# Design review: a minibinder against the pEK499-p136 HEPN domain-containing protein

The target was the pEK499-p136 HEPN domain-containing protein from Hyphomicrobiales.

Target sequence: MGSPRQFSREIPKRANRLIKELYDNLPESEDRPFKLKATFLLSAATSIISVPYERSAKNKEHLGDEDHAESIRQATQSAKPISGSSFYSGTWRYYRLDKGQGFPQLATEGFPTAVLEGLQGEDAIDNARAMSCRLFFSNLRNALSHGSVFYLDSDGNSGEDIQVNRFGFVSTDLDKRRKVIGLHIQTVTMAEFRGFLTEWVNWLTNLGNTSSQG

Starting binder sequence: MRRALRQLRKIMRAPEPTHEDLRALIFAFREDMAAIDDPSSPEGRAAGRQGGRFLGQGFLRVAAYGNN

The predicted pose of the binder on its target:
């Protein structure tokens, strides 16, 4: 068991082990319409993404993860493109829906045609690669915290009766007055998201190496 | 989400919950989802989200304090 001082790395490490032990043994033929595998993976993702993200904040230095907090802040809050990070894996897609384009009720109406077309275009992959680390991780954390994750089929369509192939992570883009000015929408296949979680956990685990005093 | 909540409570009370406890929560969630009359209704979707939150809480507890 890890100490409380290392929860930013120990919880993700243990959560990834639980995915390996439990996820592959879940019944595949019974996921529709229950989405059991998808929901399990998202439940684990909260532990893997949000714990190090939240515990590394400067206003959380009292939690005792200070040996690695700066490295985790750089990895999750930097303005640099996410695609430069060694843990970036999978083919992510990103689209920003501007408020001027209208805000549909995504939970009841699904993704509008403009969003589906934006996510299917070749620019969507490059736009995801160009997301800052800050935007990439804050969008993931916000979507997981607020339950704004959508189950999508292989064509990017949402619905309660689809065969889940992809996740859509949605968060609001806010101005200085906390008014919604847009939506951040990023997608990735379920299999690639599982792979990303593993790469992220591997990166976190390697932070345990002793730093040179040099 | 009665079955899932019951299993979550067992996990939260256990000082060192196991991966078998988490498996029990997963299957309790599956049973609760199967019992939903119309999973695509607003009520069914809300129940599914609640169950997902229970899984997340149990998962975090097992990852943090489990002996695995």

All structures and binding outcomes described here were predicted by computation, and none was measured in an experiment.

## 1. R30Y and G66M

Swapping R30Y into the binder's second helix and G66M into its tail gave a predicted loss. R30 had formed a salt bridge with target E30 and rested against target L36, while G66 had only grazed target M1 and R14. The variant could not be placed reliably on the target, and neither swap could be blamed alone. The starting design remained the parent sequence.

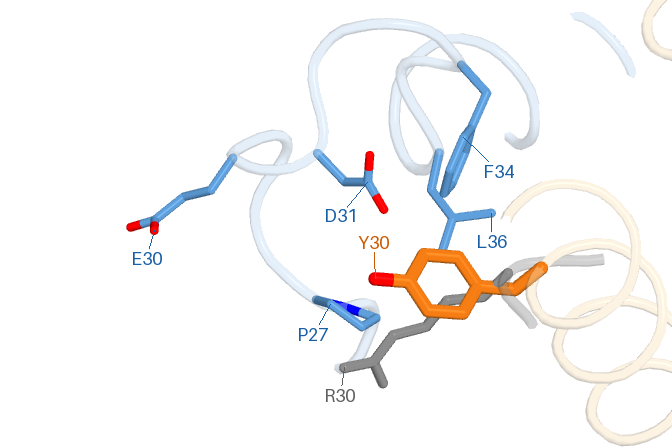
R30Y near target E30, F34 and L36, with the old side chain in gray, the new one in orange and target residues in blue. Throughout, dashed lines are the polar contacts of just the one model drawn; the description keeps to bonds found in a majority of the models.

## 2. R30H

R30H alone was also expected to hurt, and was dropped. No dependable contacts emerged for the histidine. One possible reading was that a rigid ring fitted beside target E30 and L36 less easily than the flexible arginine.

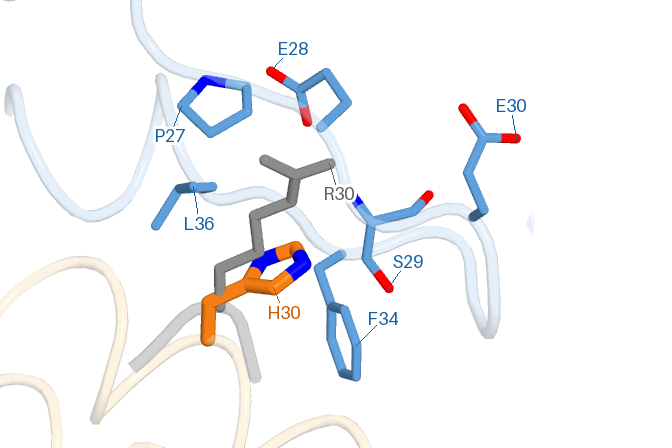
R30H with target P27, E30, F34 and L36.

## 3. L22E

The L22E variant, changed in the second helix, was expected to be a far weaker binder and was discarded. The binder's leucine had nestled against target L18 and L22. The glutamate's position was uncertain, but burying a charge between two leucines would probably be costly.

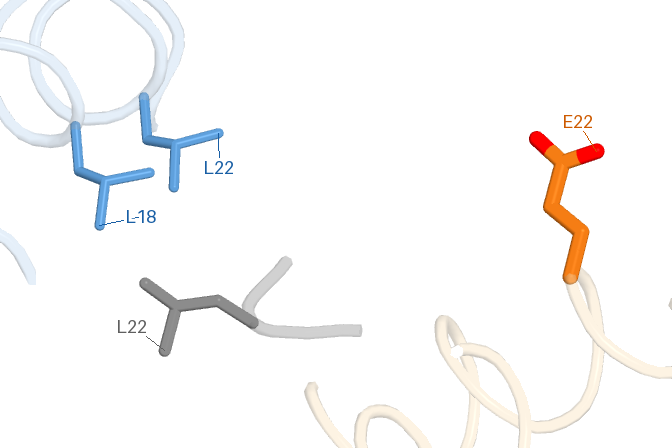
Binder L22E beside target L18 and L22, with the variant overlaid on the parent's pose.

## 4. M33F

M33F, farther along the second helix, produced a large predicted loss and was not kept. M33 had leaned on target F34. Although two aromatic rings can pack well, this variant had no reliable binding arrangement, suggesting that the site needed methionine's slender, flexible shape.

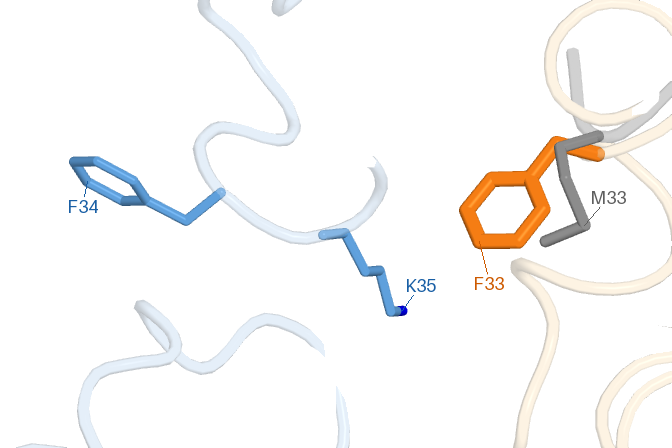
M33F beside target F34 and K35.

## 5. M33V and R45N

Pairing M33V with the third-helix swap R45N was expected to hurt badly, so the parent sequence stood. R45 had only brushed target A107, T108 and E160, and neither new side chain could be located with confidence. The short, branched valine may have failed to reach target F34 as methionine had, though its effect was not separated from that of R45N.

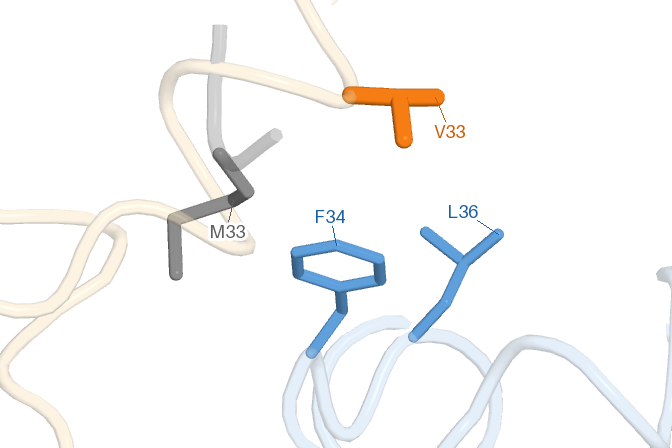
M33V near target F34 and L36, with the variant overlaid on the parent's pose.

## 6. G48H

G48H, in the third helix, brought a predicted gain. Glycine had made no lasting contact, whereas histidine lay against target K35 and Y151 and hydrogen-bonded to target T39. It probably filled vacant space with a ring capable of both packing and polar bonding.

Elsewhere, binder F59 picked up target I19, binder H19 lost its hydrogen bond to target E21, and binder L22 lost its packing against target L18. G48H entered the parent sequence.

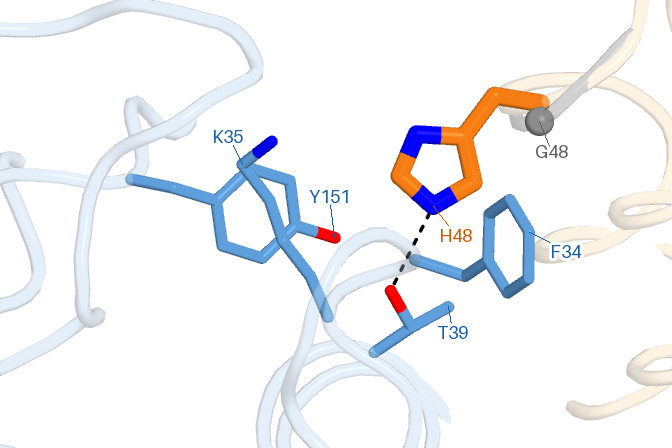
G48H among target F34, K35, T39 and Y151.

## 7. H19A

A large predicted loss followed from H19A, at the start of the second helix, and histidine was retained. In this parent sequence, H19 had made only glancing contact with target L18, E21 and L22, and the alanine variant had no trustworthy placement. Such light contacts did not explain the size of the loss.

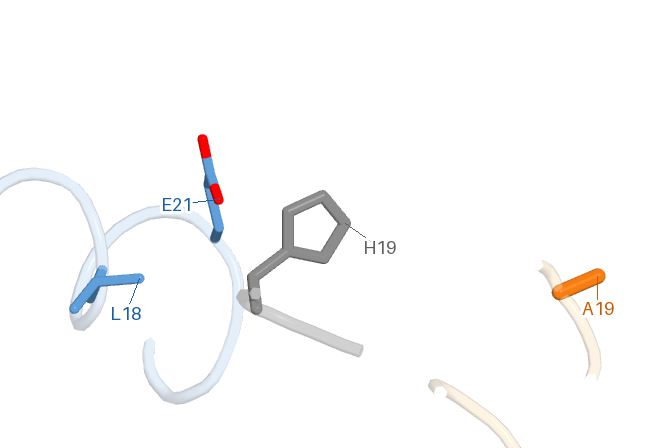
H19A near target L18 and E21, with the variant overlaid on the parent's pose.

## 8. H19A and F59V

The variant combining H19A with the third-helix swap F59V was expected to be a much weaker binder and was set aside. F59 had sat among target A15, L18, I19, F40, A44 and S47, but the new contacts could not be established. Because H19A had already caused a large predicted loss alone, this result said little about the valine.

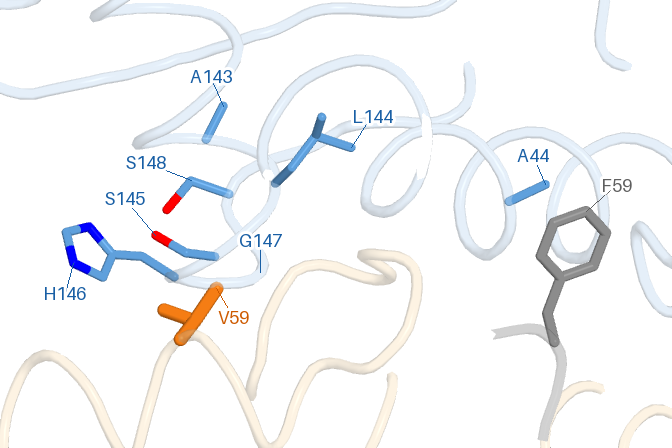
F59V with target A44, L144, S145 and H146, with the variant overlaid on the parent's pose.

## 9. F59V

On its own, F59V gave a large predicted gain. Of the phenylalanine's partners, valine kept only target A15 and A44. Meanwhile, binder L22 regained target L18, binder I26 reached target L26, and binder R30 met target P27. The bulky ring may have kept the binder's helices from settling against the target.

The gain came despite losing the salt bridge from R30 to target E30, the packing of A34 against target F34, and the backbone hydrogen bond from A64 to target R14. F59V joined the parent sequence, its benefit apparently having been masked by H19A in the previous variant.

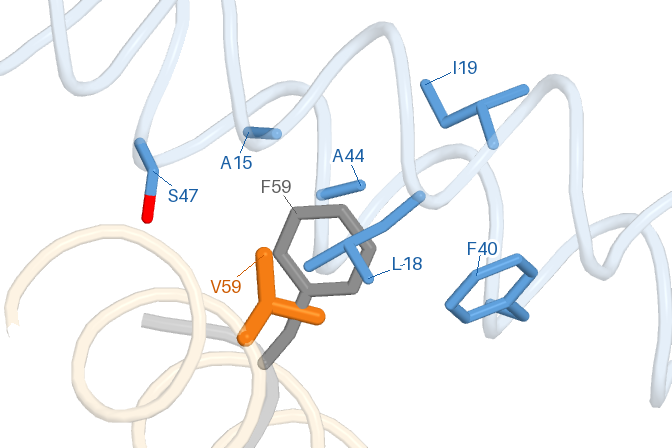
F59V among target A15, L18, I19, F40, A44 and S47.

## 10. L22Y and F29M

Together, the second-helix swaps L22Y and F29M were expected to hurt severely, and neither was kept. Binder L22 had lain against target L18 and L22, and F29 against target L36 and T39. Tyrosine may have crowded the first site, or methionine may have covered the second poorly. With both changed and no reliable model of the complex, the cause stayed open.

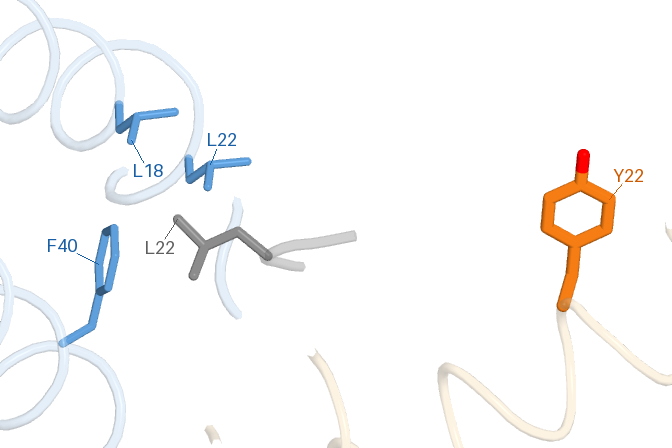
Binder L22Y near target L18, L22 and F40, with the variant overlaid on the parent's pose.

## 11. F29H

With F29H alone, the design was expected to be a far weaker binder, so F29 stayed. The histidine's contacts were uncertain. Its smaller, more polar ring was probably a poor substitute for phenylalanine against target L36 and T39.

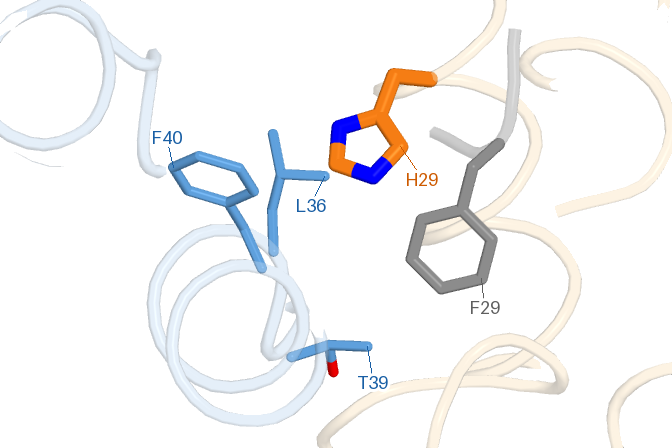
F29H beside target L36, T39 and F40, with the variant overlaid on the parent's pose.

## 12. L60M and V62L

L60M and V62L, late in the third helix, amounted to a predicted loss and were not carried forward. M60 kept the contact with target I11 and added target S47 and V51, while L62 stayed on target L18. Binder H19 also regained its packing against target L18 and its hydrogen bond to target E21. These added contacts did not account for the loss.

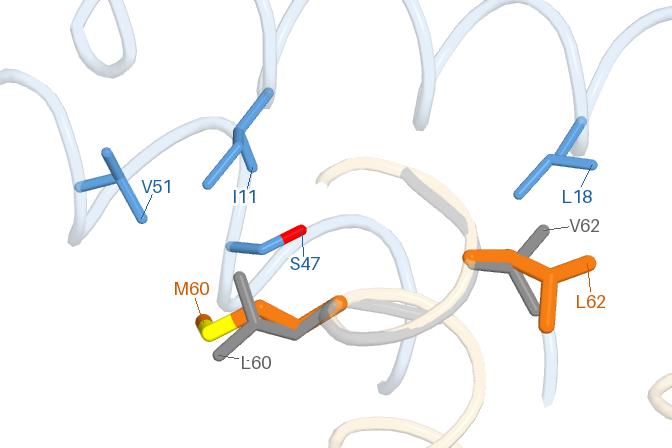
L60M and V62L with target I11, L18, S47 and V51.

## 13. G52F and G56Q

Replacing two third-helix glycines through G52F and G56Q was expected to help. G52 had offered a backbone hydrogen bond to target S43, whereas F52 spread across target T39, L42 and S43. G56 had scarcely met target S43 and S47, but Q56 pressed against target S43 and T46 and hydrogen-bonded to T46 and the backbone of target L144.

The hydrogen bond from H19 to target E21 and the salt bridge from R30 to target E30 returned, and binder L22 reached target F40. R30 left target P27, and V59 left target A15. Filling empty space or stiffening the helix could have explained the gain, though neither swap was tested alone. Both entered the parent sequence.

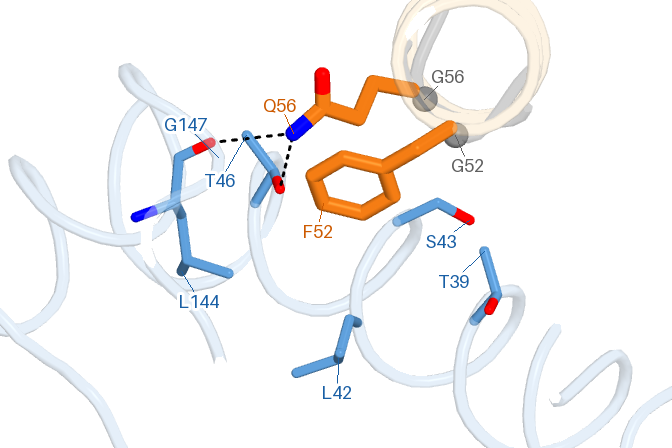
G52F and G56Q with target T39, L42, S43, T46 and L144.

## 14. H19F and I26M

The second-helix swaps H19F and I26M left predicted binding about the same and were not adopted. F19 rested on target L22, giving up histidine's packing with target L18 and hydrogen bond to target E21. M26 kept target L26 and F40 but traded target L36 for target L22, while binder F27 picked up L36. Set beside H19A, this suggested that bulk at position 19 mattered more than the hydrogen bond, although the two swaps could have offset each other.

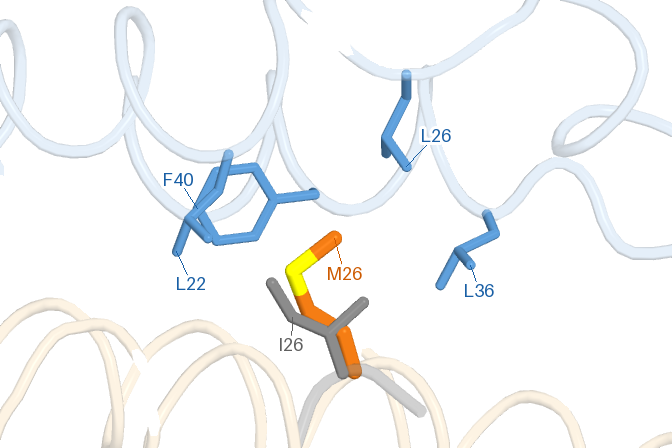
Binder I26M among target L22, L26, L36 and F40.

## 15. Q56S

Q56S was expected neither to help nor to hurt, and glutamine stayed. Serine still touched target S43 but lost the hydrogen bonds to target T46 and L144. The salt bridge from R30 to target E30 also disappeared, as did a hydrogen bond from binder R53 to the backbone of target S145. These polar links apparently added little net benefit, perhaps because water could replace them.

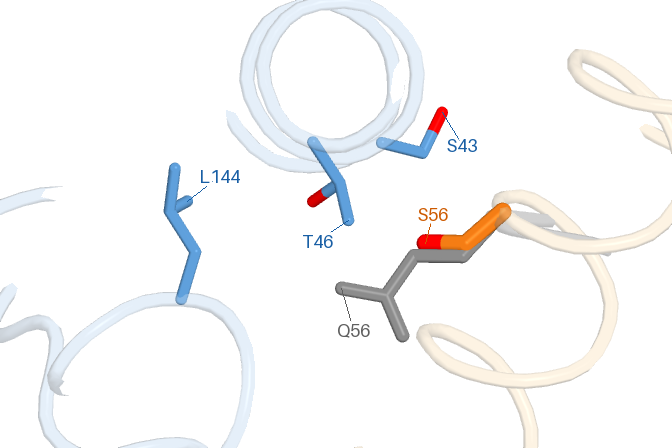
Q56S beside target S43, T46 and L144.

## 16. E16I

No appreciable change was predicted for E16I, in the loop before the second helix, and it was left out. Neither glutamate nor isoleucine held a steady contact with the target, which probably explained why such different side chains were interchangeable.

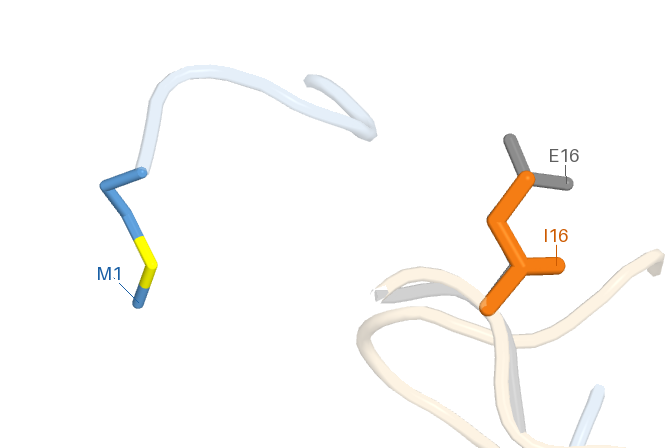
E16I with target M1.

## 17. N68D

N68D, at the binder's C-terminus, was predicted to be roughly neutral and was not retained. Asparagine had only skimmed target R17, whereas aspartate formed a salt bridge with it. A charge pair at a presumably mobile chain end may have barely repaid the cost of shedding water and holding still.

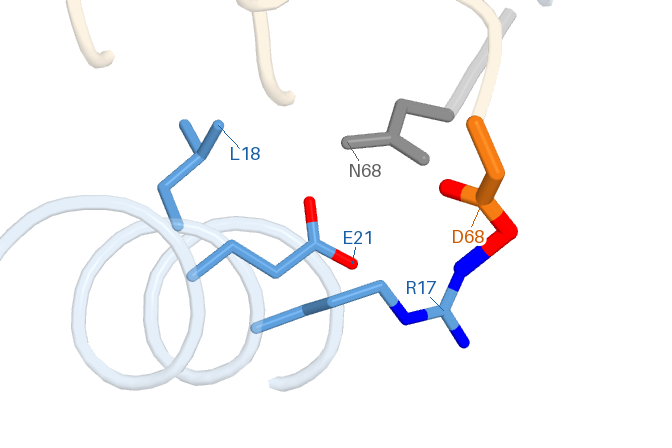
N68D near target R17, L18 and E21.

## 18. R30G

The R30G variant was expected to bind about as well as the parent sequence, which stayed unchanged. Arginine had packed against target E30, F34 and L36 and formed a salt bridge with E30, while glycine only brushed F34 and L36. Among other shifts, binder H48 gained a hydrogen bond to target Y151 and lost its packing against target T39.

The salt bridge thus appeared dispensable. The earlier losses with histidine and tyrosine may have reflected poorly accommodated rings, though those variants had a different parent sequence and R30Y came with G66M.

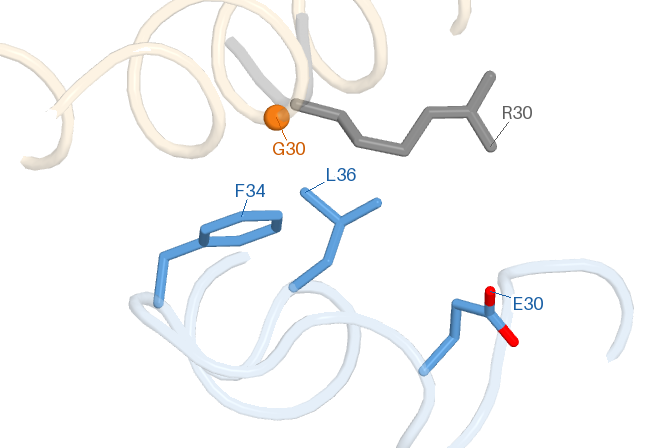
R30G beside target E30, F34 and L36.

## The best design

The best design carried G48H, G52F, G56Q and F59V. It was expected to be a far stronger binder than the starting design, and its interface was modelled with confidence.

Final binder sequence: MRRALRQLRKIMRAPEPTHEDLRALIFAFREDMAAIDDPSSPEGRAAHRQGFRFLQQGVLRVAAYGNN

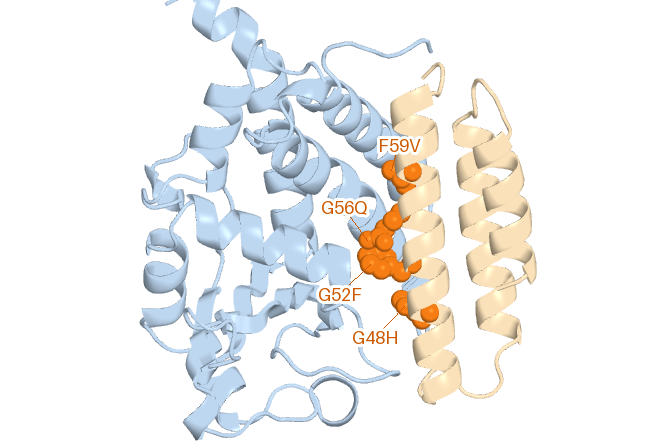
The whole final complex, with the target in pale blue, the binder in pale orange and side chains that differ from the start as orange spheres.

## What this target wanted from a binder

The predictions favored a hydrophobic face on the binder's second helix: leucine at 22 against target L18, L22 and F40, phenylalanine at 29 against target L36 and T39, and methionine at 33 against target F34. Position 19 appeared to need a substantial side chain such as histidine, and position 26 a nonpolar one such as isoleucine.

On the third helix, they favored histidine at 48 to pack and hydrogen-bond at target T39, and the pairing of F52 and Q56 over the target surface from T39 to T46, with serine serving about equally at 56. The clearest preference there was for a small hydrophobic residue at 59, where valine lay against target F40 and A44.

The predictions argued against glutamate at binder position 22, histidine at 29, alanine at 19, rings at 30, and phenylalanine at 33 or 59, as well as the pairs M33V with R45N, L22Y with F29M, and L60M with V62L. Salt bridges to target E30 and R17 made little predicted difference. Overall, the models favored side chains sized to their sites over those that simply made more contacts.